The starting design was a 113-residue nanobody that sat against the bacterial toxin RelE mainly through CDR2 and the neighbouring framework.

Target sequence: MRHCRMIKFMKTKPITVVETSVFTRRADKILGEEGRKAVIDFLANNPLAGDEIPETGGVRKVRISARGKGKSGGARVIYYYLDDDMPLFALLIYGKDEQDDMTAEQKKIVSKLAASIKGSHRRRKVK

Starting nanobody: QVQLQESGGGLVQPGGSLRLSCAASGTIFSPKQGGWYRQAPGKERELVASILTGIITYYAESVEGRFTISRDNVKNTLYLQMNSLKPEDTAMYYCRDGDRGSWGQGTQVTVSS

Co-folded model of the target and the binder:
């Protein structure tokens, strides 16, 4: 007798992750292609794992430990997540050895991107 | 399809250690991801640690440096080594296999003097 999985029928829709070109290039360099894809899957499954960066309108930072071939250290993933009705945007990644926090200029840029994404999403909402 | 059983919880004094285990039956753990979550009374379940790949991991800031996630693919088991335990680590601990949505029954960890 086949067993019906009632919980599966109640799952919310999957979260799509959109990468900026900067994120893709840097993530491939820092983590390799398999590592980049694993981070994307991780974010899709755990969109709230990162802490909100104050006054950015939803930009988040998550720290991961990364041990590449012959390297040790961590990476910081900067992403935007509002809700499950829109894609999660992987915006930026940098190594712990490069910086600990975003520069003021980077924070300004990602905040403007987040605002633009949020504005576009609001205009598309059904009414 | 994947049946998860957490074990290894208990009562421990502050500064003590515990090792949690999550055994999977019916099939092997996905090599992609595995994670440990916890839920304290009256709070939402939070991600504590995750293996993203064999060499890439995530830890919540509150546990970094004290907890270590690992996997034994031969035993099909996910582990959480918890050292330097604090009262705020008191919670029910759960494991999860990737994006399958299944939870185990949990194992209670209580840290008190």
């Amino acid at each position: 007798m086949r067993h019906c999985r009632m919980i599966k029928f109640m799952k919310t829709k999957p979260i799509t992750v959109v990468e900026t070109s900067v994120f893709t290039r840097r993530a491939d360099k820092i983590l390799g292609e398999e590592g980049r894809k694993a981070v994307i899957d991780f974010l899709a499954n755990n969109p709230l794992a990162g802490d909100e960066i104050p006054e950015t309108g939803g930009v988040r930072k998550v720290r991961i430990s990364a041990r590449g071939k012959g390297k040790s250290g961590g990476a910081r993933v900067i992403y935007y997540y509002l809700d499950d009705d829109m894609p999660l945007f992987a915006l930026l990644i940098y190594g712990k050895d490069e910086q600990d926090d975003m520069t003021a200029e980077q924070k300004k840029i990602v905040s403007k991107l987040a605002a633009s994404i949020k504005g576009s999403h609001r205009r598309r909402k059904v009414k | 399809q994947v049946q998860l059983q957490e074990s290894g919880g208990g009562l421990v004094q502050p500064g003590g250690s515990l090792r949690l285990s999550c055994a999977a039956s019916g099939t092997i753990f996905s090599p992609k991801q595995g994670g440990w979550y916890r839920q304290a009374p009256g709070k939402e379940r939070e991600l504590v640690a995750s293996i993203l790949t064999g060499i890439i991991t995530y830890y919540a800031e509150s546990v970094e440096g004290r907890f270590t996630i690992s996997r034994d693919n031969v035993k099909n088991t996910l582990y959480l080594q918890m050292n330097s335990l604090k009262p705020e680590d008191t919670a029910m601990y759960y494991c999860r296999d990737g994006d399958r949505g299944s939870w185990g029954q949990g194992t209670q960890v209580t840290v008190s003097s």

With residues numbered sequentially along each chain, binder residues Q33, L47, S50, L52 and Y58 clustered around F42 on a target helix. Binder T57 formed a backbone hydrogen bond with S65 on a target strand, and binder I55 rested against R67 in a target loop. All structures, and all gains, losses and neutral effects, were computational estimates rather than measurements.

Mutating Y to T at position 58 was predicted to hurt binding severely. This CDR2 tyrosine had lain against target F42 and V62 and hydrogen-bonded to the backbone of A49. The mutant could not be placed reliably, possibly because threonine is too short to span that surface.

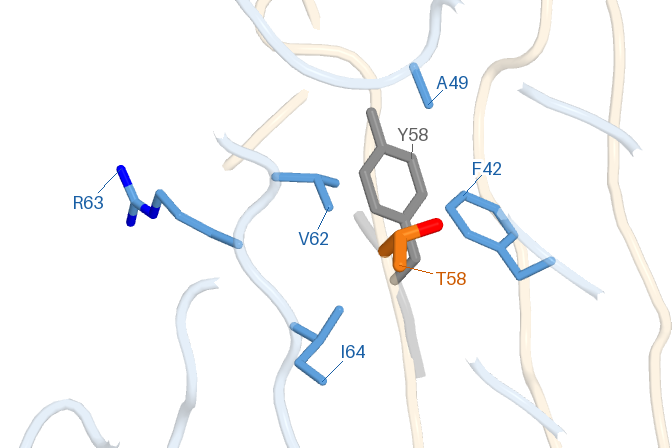
Y to T at position 58 is shown with target F42, A49 and V62, with the old side chain gray, the new one orange and the target residues blue. Here and below, any dashes link polar atoms that lie close in one sampled model; some don't hold up in repeat predictions, and the text doesn't count them.

When the binder was modified by S to T at position 50, its predicted affinity fell sharply. Threonine still met target F42, but binder Q33 lost its hydrogen bond to target A38, and binder L52 lost contact with target V39. The added methyl group may have crowded a snug site.

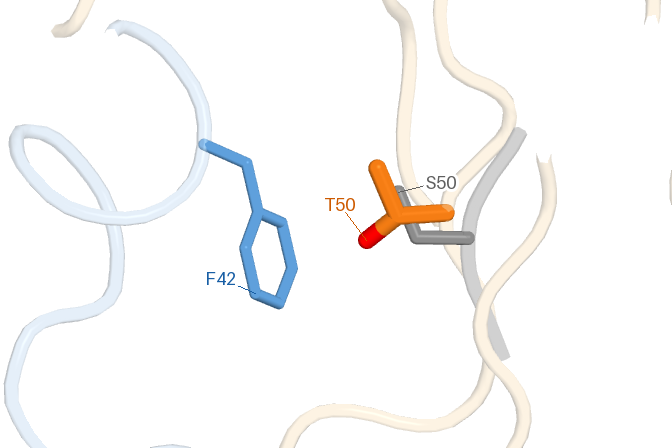
S to T at position 50 is shown beside target F42.

The design with R to K at position 100 was computed to be about on par with the starting design, which remained the current lead. Neither side chain at this CDR3 position engaged the target steadily.

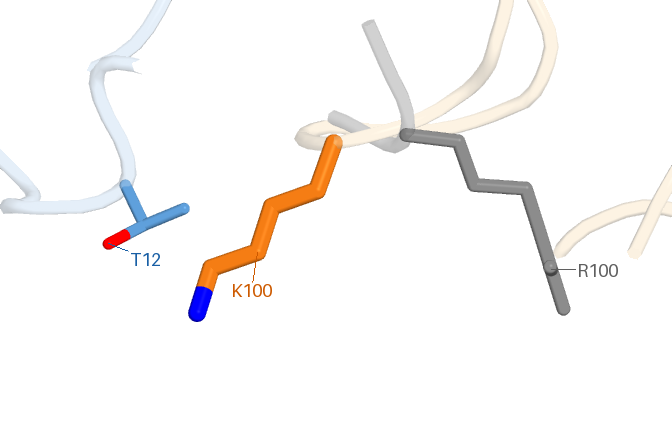
R to K at position 100 is shown with target T12.

S to I at position 50 gave a binder predicted to be badly impaired. Serine had fitted against target F42, whereas isoleucine yielded no dependable binding arrangement. As with threonine, a side chain branching near the backbone seemed hard to accommodate.

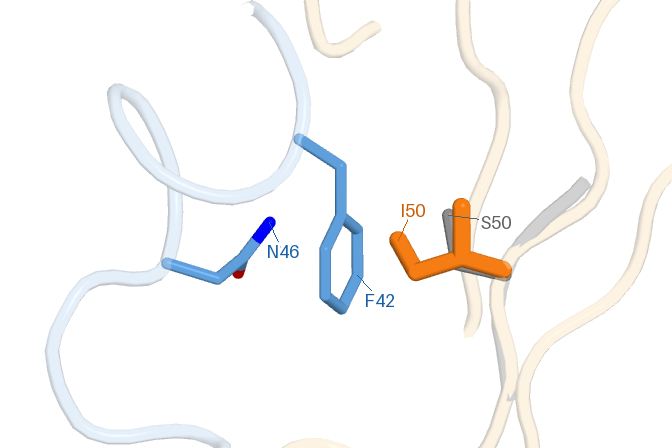
S to I at position 50 is overlaid on the earlier pose, near target F42 and N46.

Modelled binding strength for L to F at position 52 was far below that of the current lead. This CDR2 leucine had nestled among A38, V39 and F42 on the target helix. The mutant's placement was uncertain, but a rigid ring plausibly fitted that patch less well.

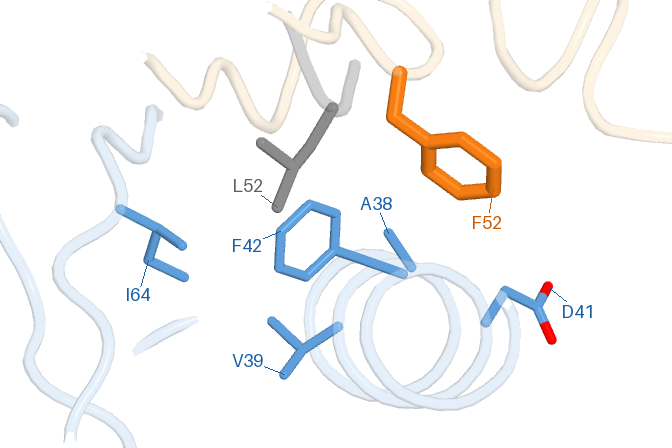
L to F at position 52 is shown with target A38, V39 and F42.

For T to D at position 57, the predicted outcome was a loss of affinity. Aspartate kept the backbone bond to target S65 and added a salt bridge to target R67, which also bonded to the backbone of binder G54. However, the nanobody shifted and its Q33 lost the bond to target A38, suggesting that the charge pair came at a cost to the overall fit.

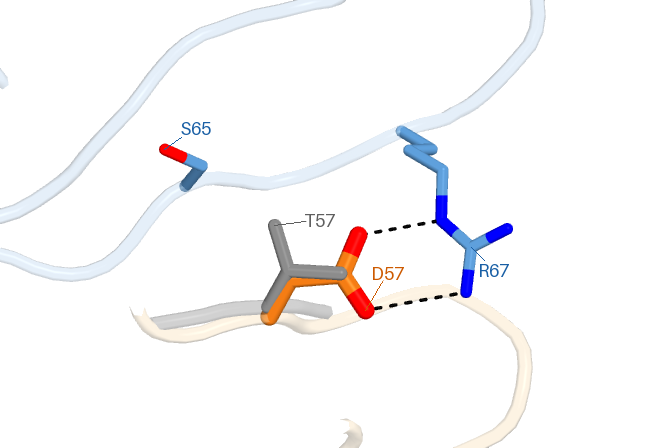
T to D at position 57 is shown with target S65 and R67.

Mutating D to L at position 99 was predicted to help binding, and this design became the current lead. Both side chains at this CDR3 position only grazed target N45, so the contacts did not explain the gain. Removing a charge from the interface rim may have contributed.

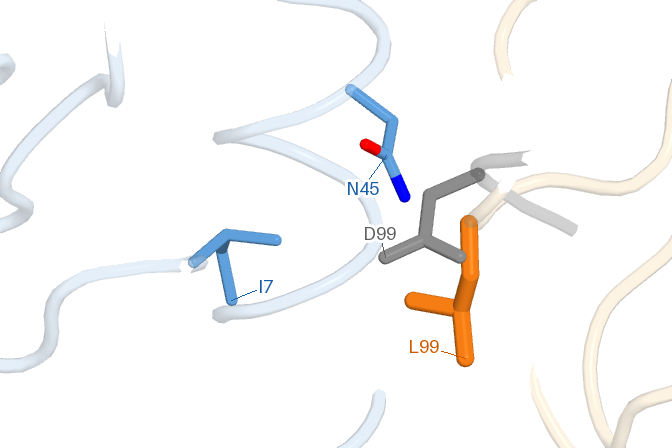
D to L at position 99 is shown with target I7 and N45.

With I to R at position 55, predicted affinity rose, and the mutation was carried forward alongside L99. Isoleucine had simply leaned on target R67. Arginine kept that contact, paired with the R67 backbone and hydrogen-bonded to the backbone of target L31, probably helped by its long reach and hydrogen-donating tip.

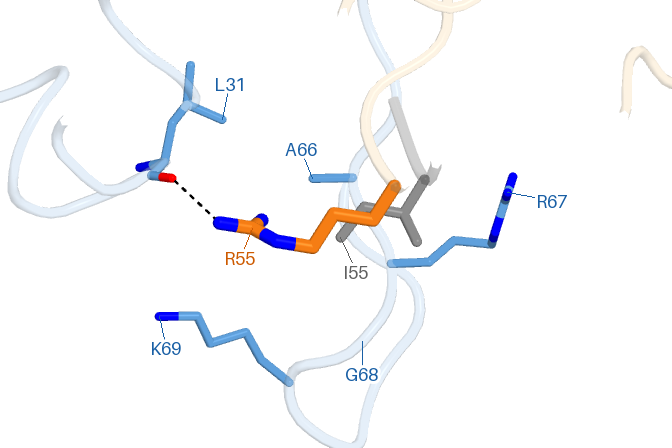
I to R at position 55 is shown with target L31, R67 and K69.

A design combining G to H at position 54, I to V at 56, Y to I at 58 and L to P at 99 was expected to bind much more loosely than the current lead. Binder V56 only skimmed target L31 and G35, where isoleucine had packed. Binder I58 kept target F42 but exchanged A49 and V62 for I64. Binder H54 made only glancing contacts, while P99 reached target F42. Thinner packing at 56 and 58 was a plausible cause, although no mutation was isolated.

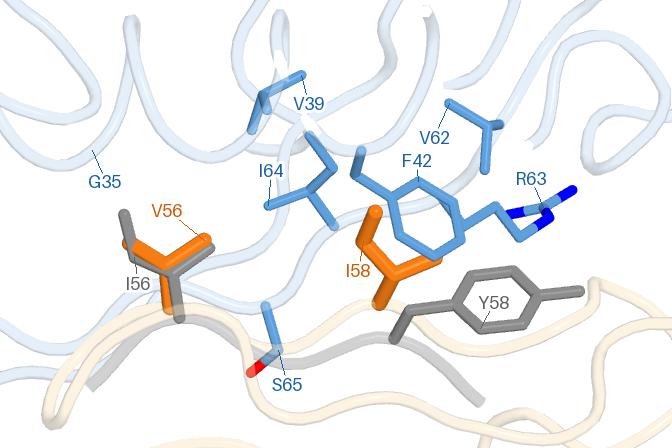
Y to I at position 58 and I to V at 56 are shown with target G35, F42, V62 and I64.

L to Y at position 52, T to K at 53, R to W at 55 and L to S at 99 together gave a binder predicted to be impaired. The nanobody moved: its Y52 retained only target A38, and its K53 lost threonine's contacts with target E34 and A38. Binder W55 spread over target G35, A66 and R67 but lacked the bond to L31, while binder S99 stayed free. The new packing apparently did not offset the weaker hold on the helix.

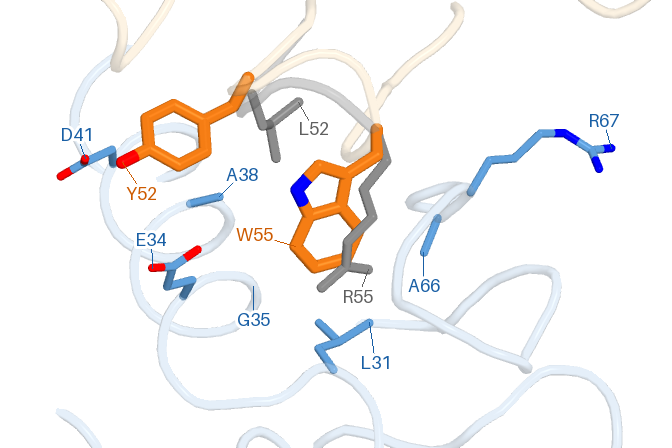
R to W at position 55 and L to Y at 52 are shown with target G35, A38, A66 and R67.

Computed binding strength for S to D at position 50, R to T at 55, Y to F at 58 and L to V at 99 was lower than for the current lead. Binder D50 and F58 preserved the earlier packing, and V99 made no lasting contact. Binder T55 lost the bond to target L31. That loss, or the cost of placing a carboxylate against nonpolar target F42, could have been responsible.

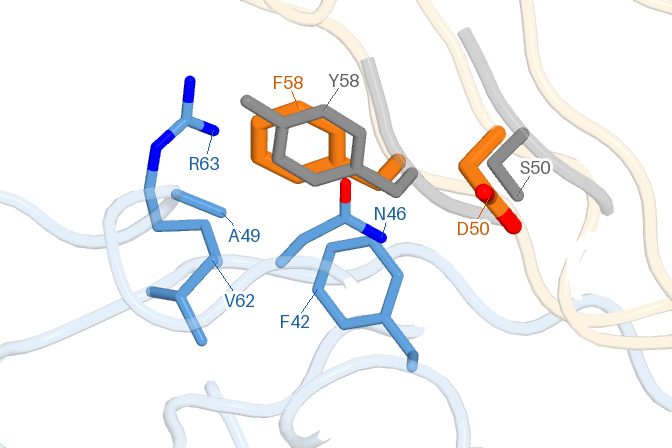
Y to F at position 58 and S to D at 50 are shown with target F42, A49 and V62.

For K to Y at position 32, I to F at 56, Y to L at 58 and L to F at 99, the prediction was reduced affinity. Binder F56 reached target I64 and A66, and binder F99 met target D41, F42 and N45. However, the pose changed, CDR1 lost its salt bridge from K32 to target E34, binder L58 missed target A49, and binder L52 left target A38 and V39. The added rings may have displaced useful contacts.

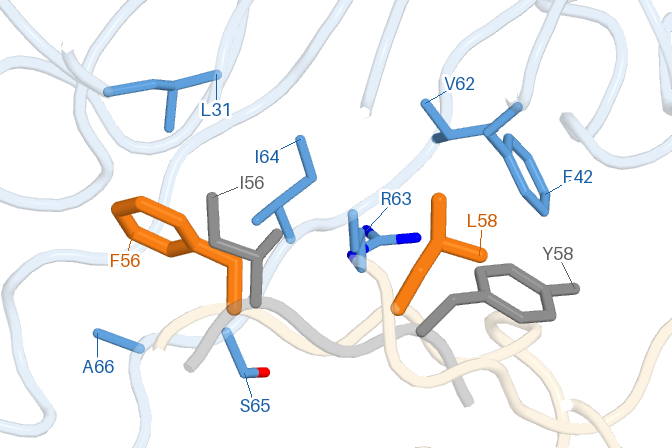
I to F at position 56 and Y to L at 58 are shown with target L31, F42, V62 and I64.

Mutating L to T at position 52, T to S at 53, I to E at 56 and Y to D at 58 was predicted to harm binding greatly. No reliable pose emerged. The original residues had covered a largely nonpolar target surface, including L31, V39, F42 and V62, which polar and acidic side chains would be expected to suit poorly.

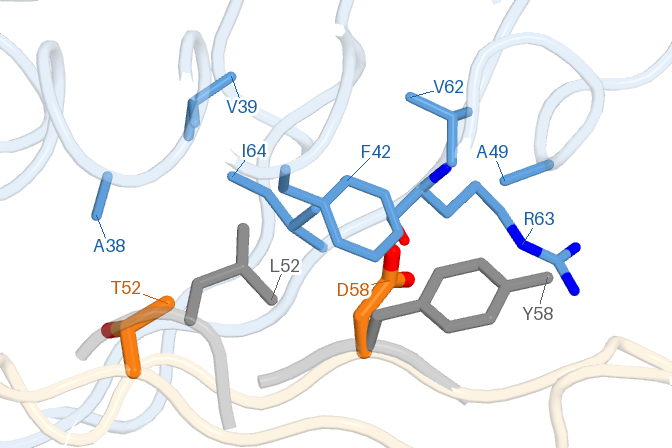
Y to D at position 58 and L to T at 52 are overlaid on the earlier pose, with target V39, F42 and V62.

With K to G at position 32, T to S at 53, I to A at 56 and L to M at 99, modelled affinity dropped steeply. Binder positions 32 and 53 lost their polar links to target E34, and binder A56 no longer reached target L31 or G35. All four new residues merely brushed the target. Binder L52 gained target I64, but this seemingly could not compensate.

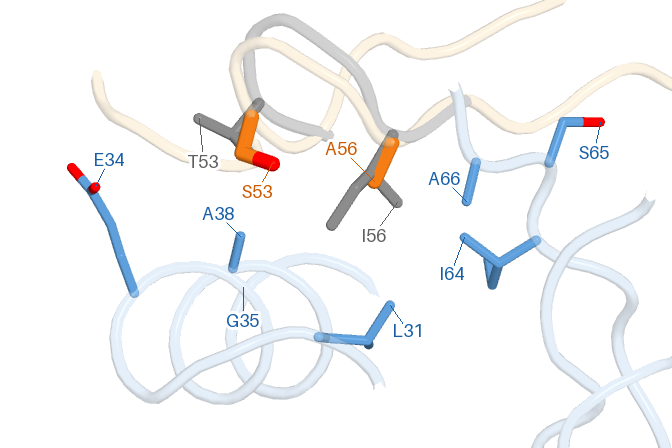
I to A at position 56 and T to S at 53 are shown with target L31, E34, G35 and A38.

A design carrying G to W at position 54, R to I at 55, T to D at 57 and Y to K at 58 was computed to bind far more loosely than the current lead. It could not be positioned with confidence, leaving its contacts unknown. It had undone the favorable arginine and put a charge in place of the ring facing target F42 and V62, either of which may have contributed.

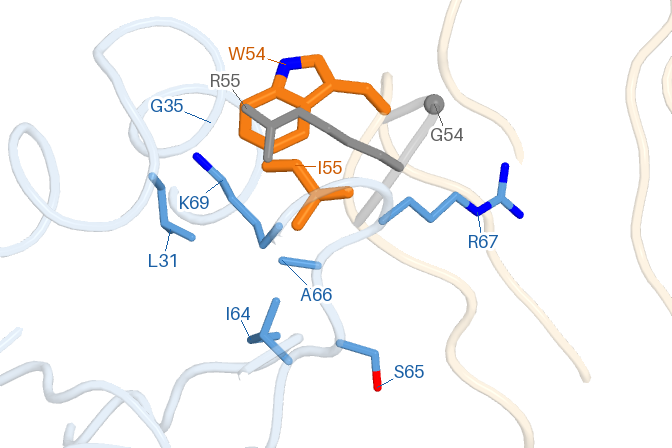
R to I at position 55 and G to W at 54 are shown with target L31, A66 and R67.

S to G at position 30, I to L at 56, G to V at 98 and G to N at 101 gave a binder predicted to be improved, and all four were kept. Binder L56 retained target L31 and G35 and added I64 and A66, bridging helix and strand. Binder V98 settled against target N45, while binder N101 only grazed target T12 and binder G30 made no stable contact. Binder L52 gained target I64, although binder R55 stopped packing against target R67. Broader nonpolar contact was a likely explanation, but no single mutation could be credited.

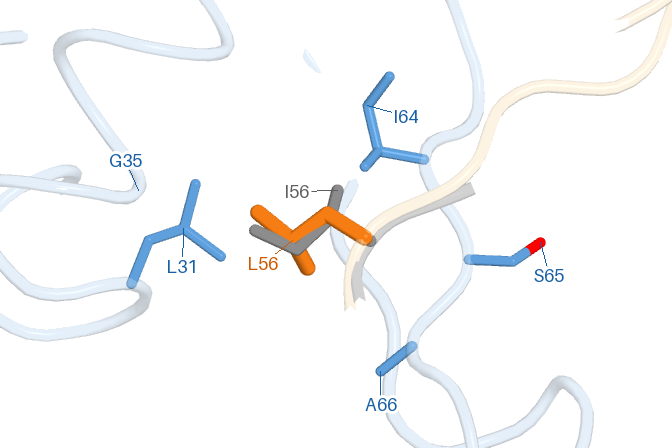
I to L at position 56 is shown with target L31, G35, I64 and A66.

This design, carrying G30, R55, L56, V98, L99 and N101, was the best overall. Its interface was modelled with confidence, and it was predicted to bind far better than the starting nanobody.

Final sequence: QVQLQESGGGLVQPGGSLRLSCAASGTIFGPKQGGWYRQAPGKERELVASILTGRLTYYAESVEGRFTISRDNVKNTLYLQMNSLKPEDTAMYYCRDVLRNSWGQGTQVTVSS

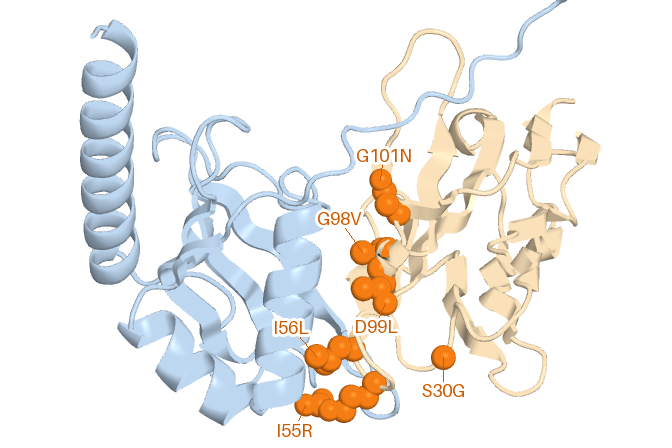
The whole final complex is shown with the target pale blue, the binder pale orange and side chains that differ from the start as orange spheres.

Overall, the predictions favored a binder that covered the nonpolar surface around target F42 and I64, using a small serine at position 50, leucines at 52 and 56, and an aromatic ring at 58. Polar contacts framed this core, with binder Q33 and Y37 bonding to target A38 and N46, and the backbone at binder positions 55 and 57 pairing with target R67 and S65. Arginine was preferred at 55 and leucine over aspartate at 99, while threonines at 53 and 57 and valine at 98 belonged to the best combination. The predictions argued against branched side chains at 50, aromatic rings at 52, aspartate at 57, and designs with shortened or charged residues at 56 and 58. New contacts tended not to pay off when they shifted the nanobody and cost it contacts with the target helix.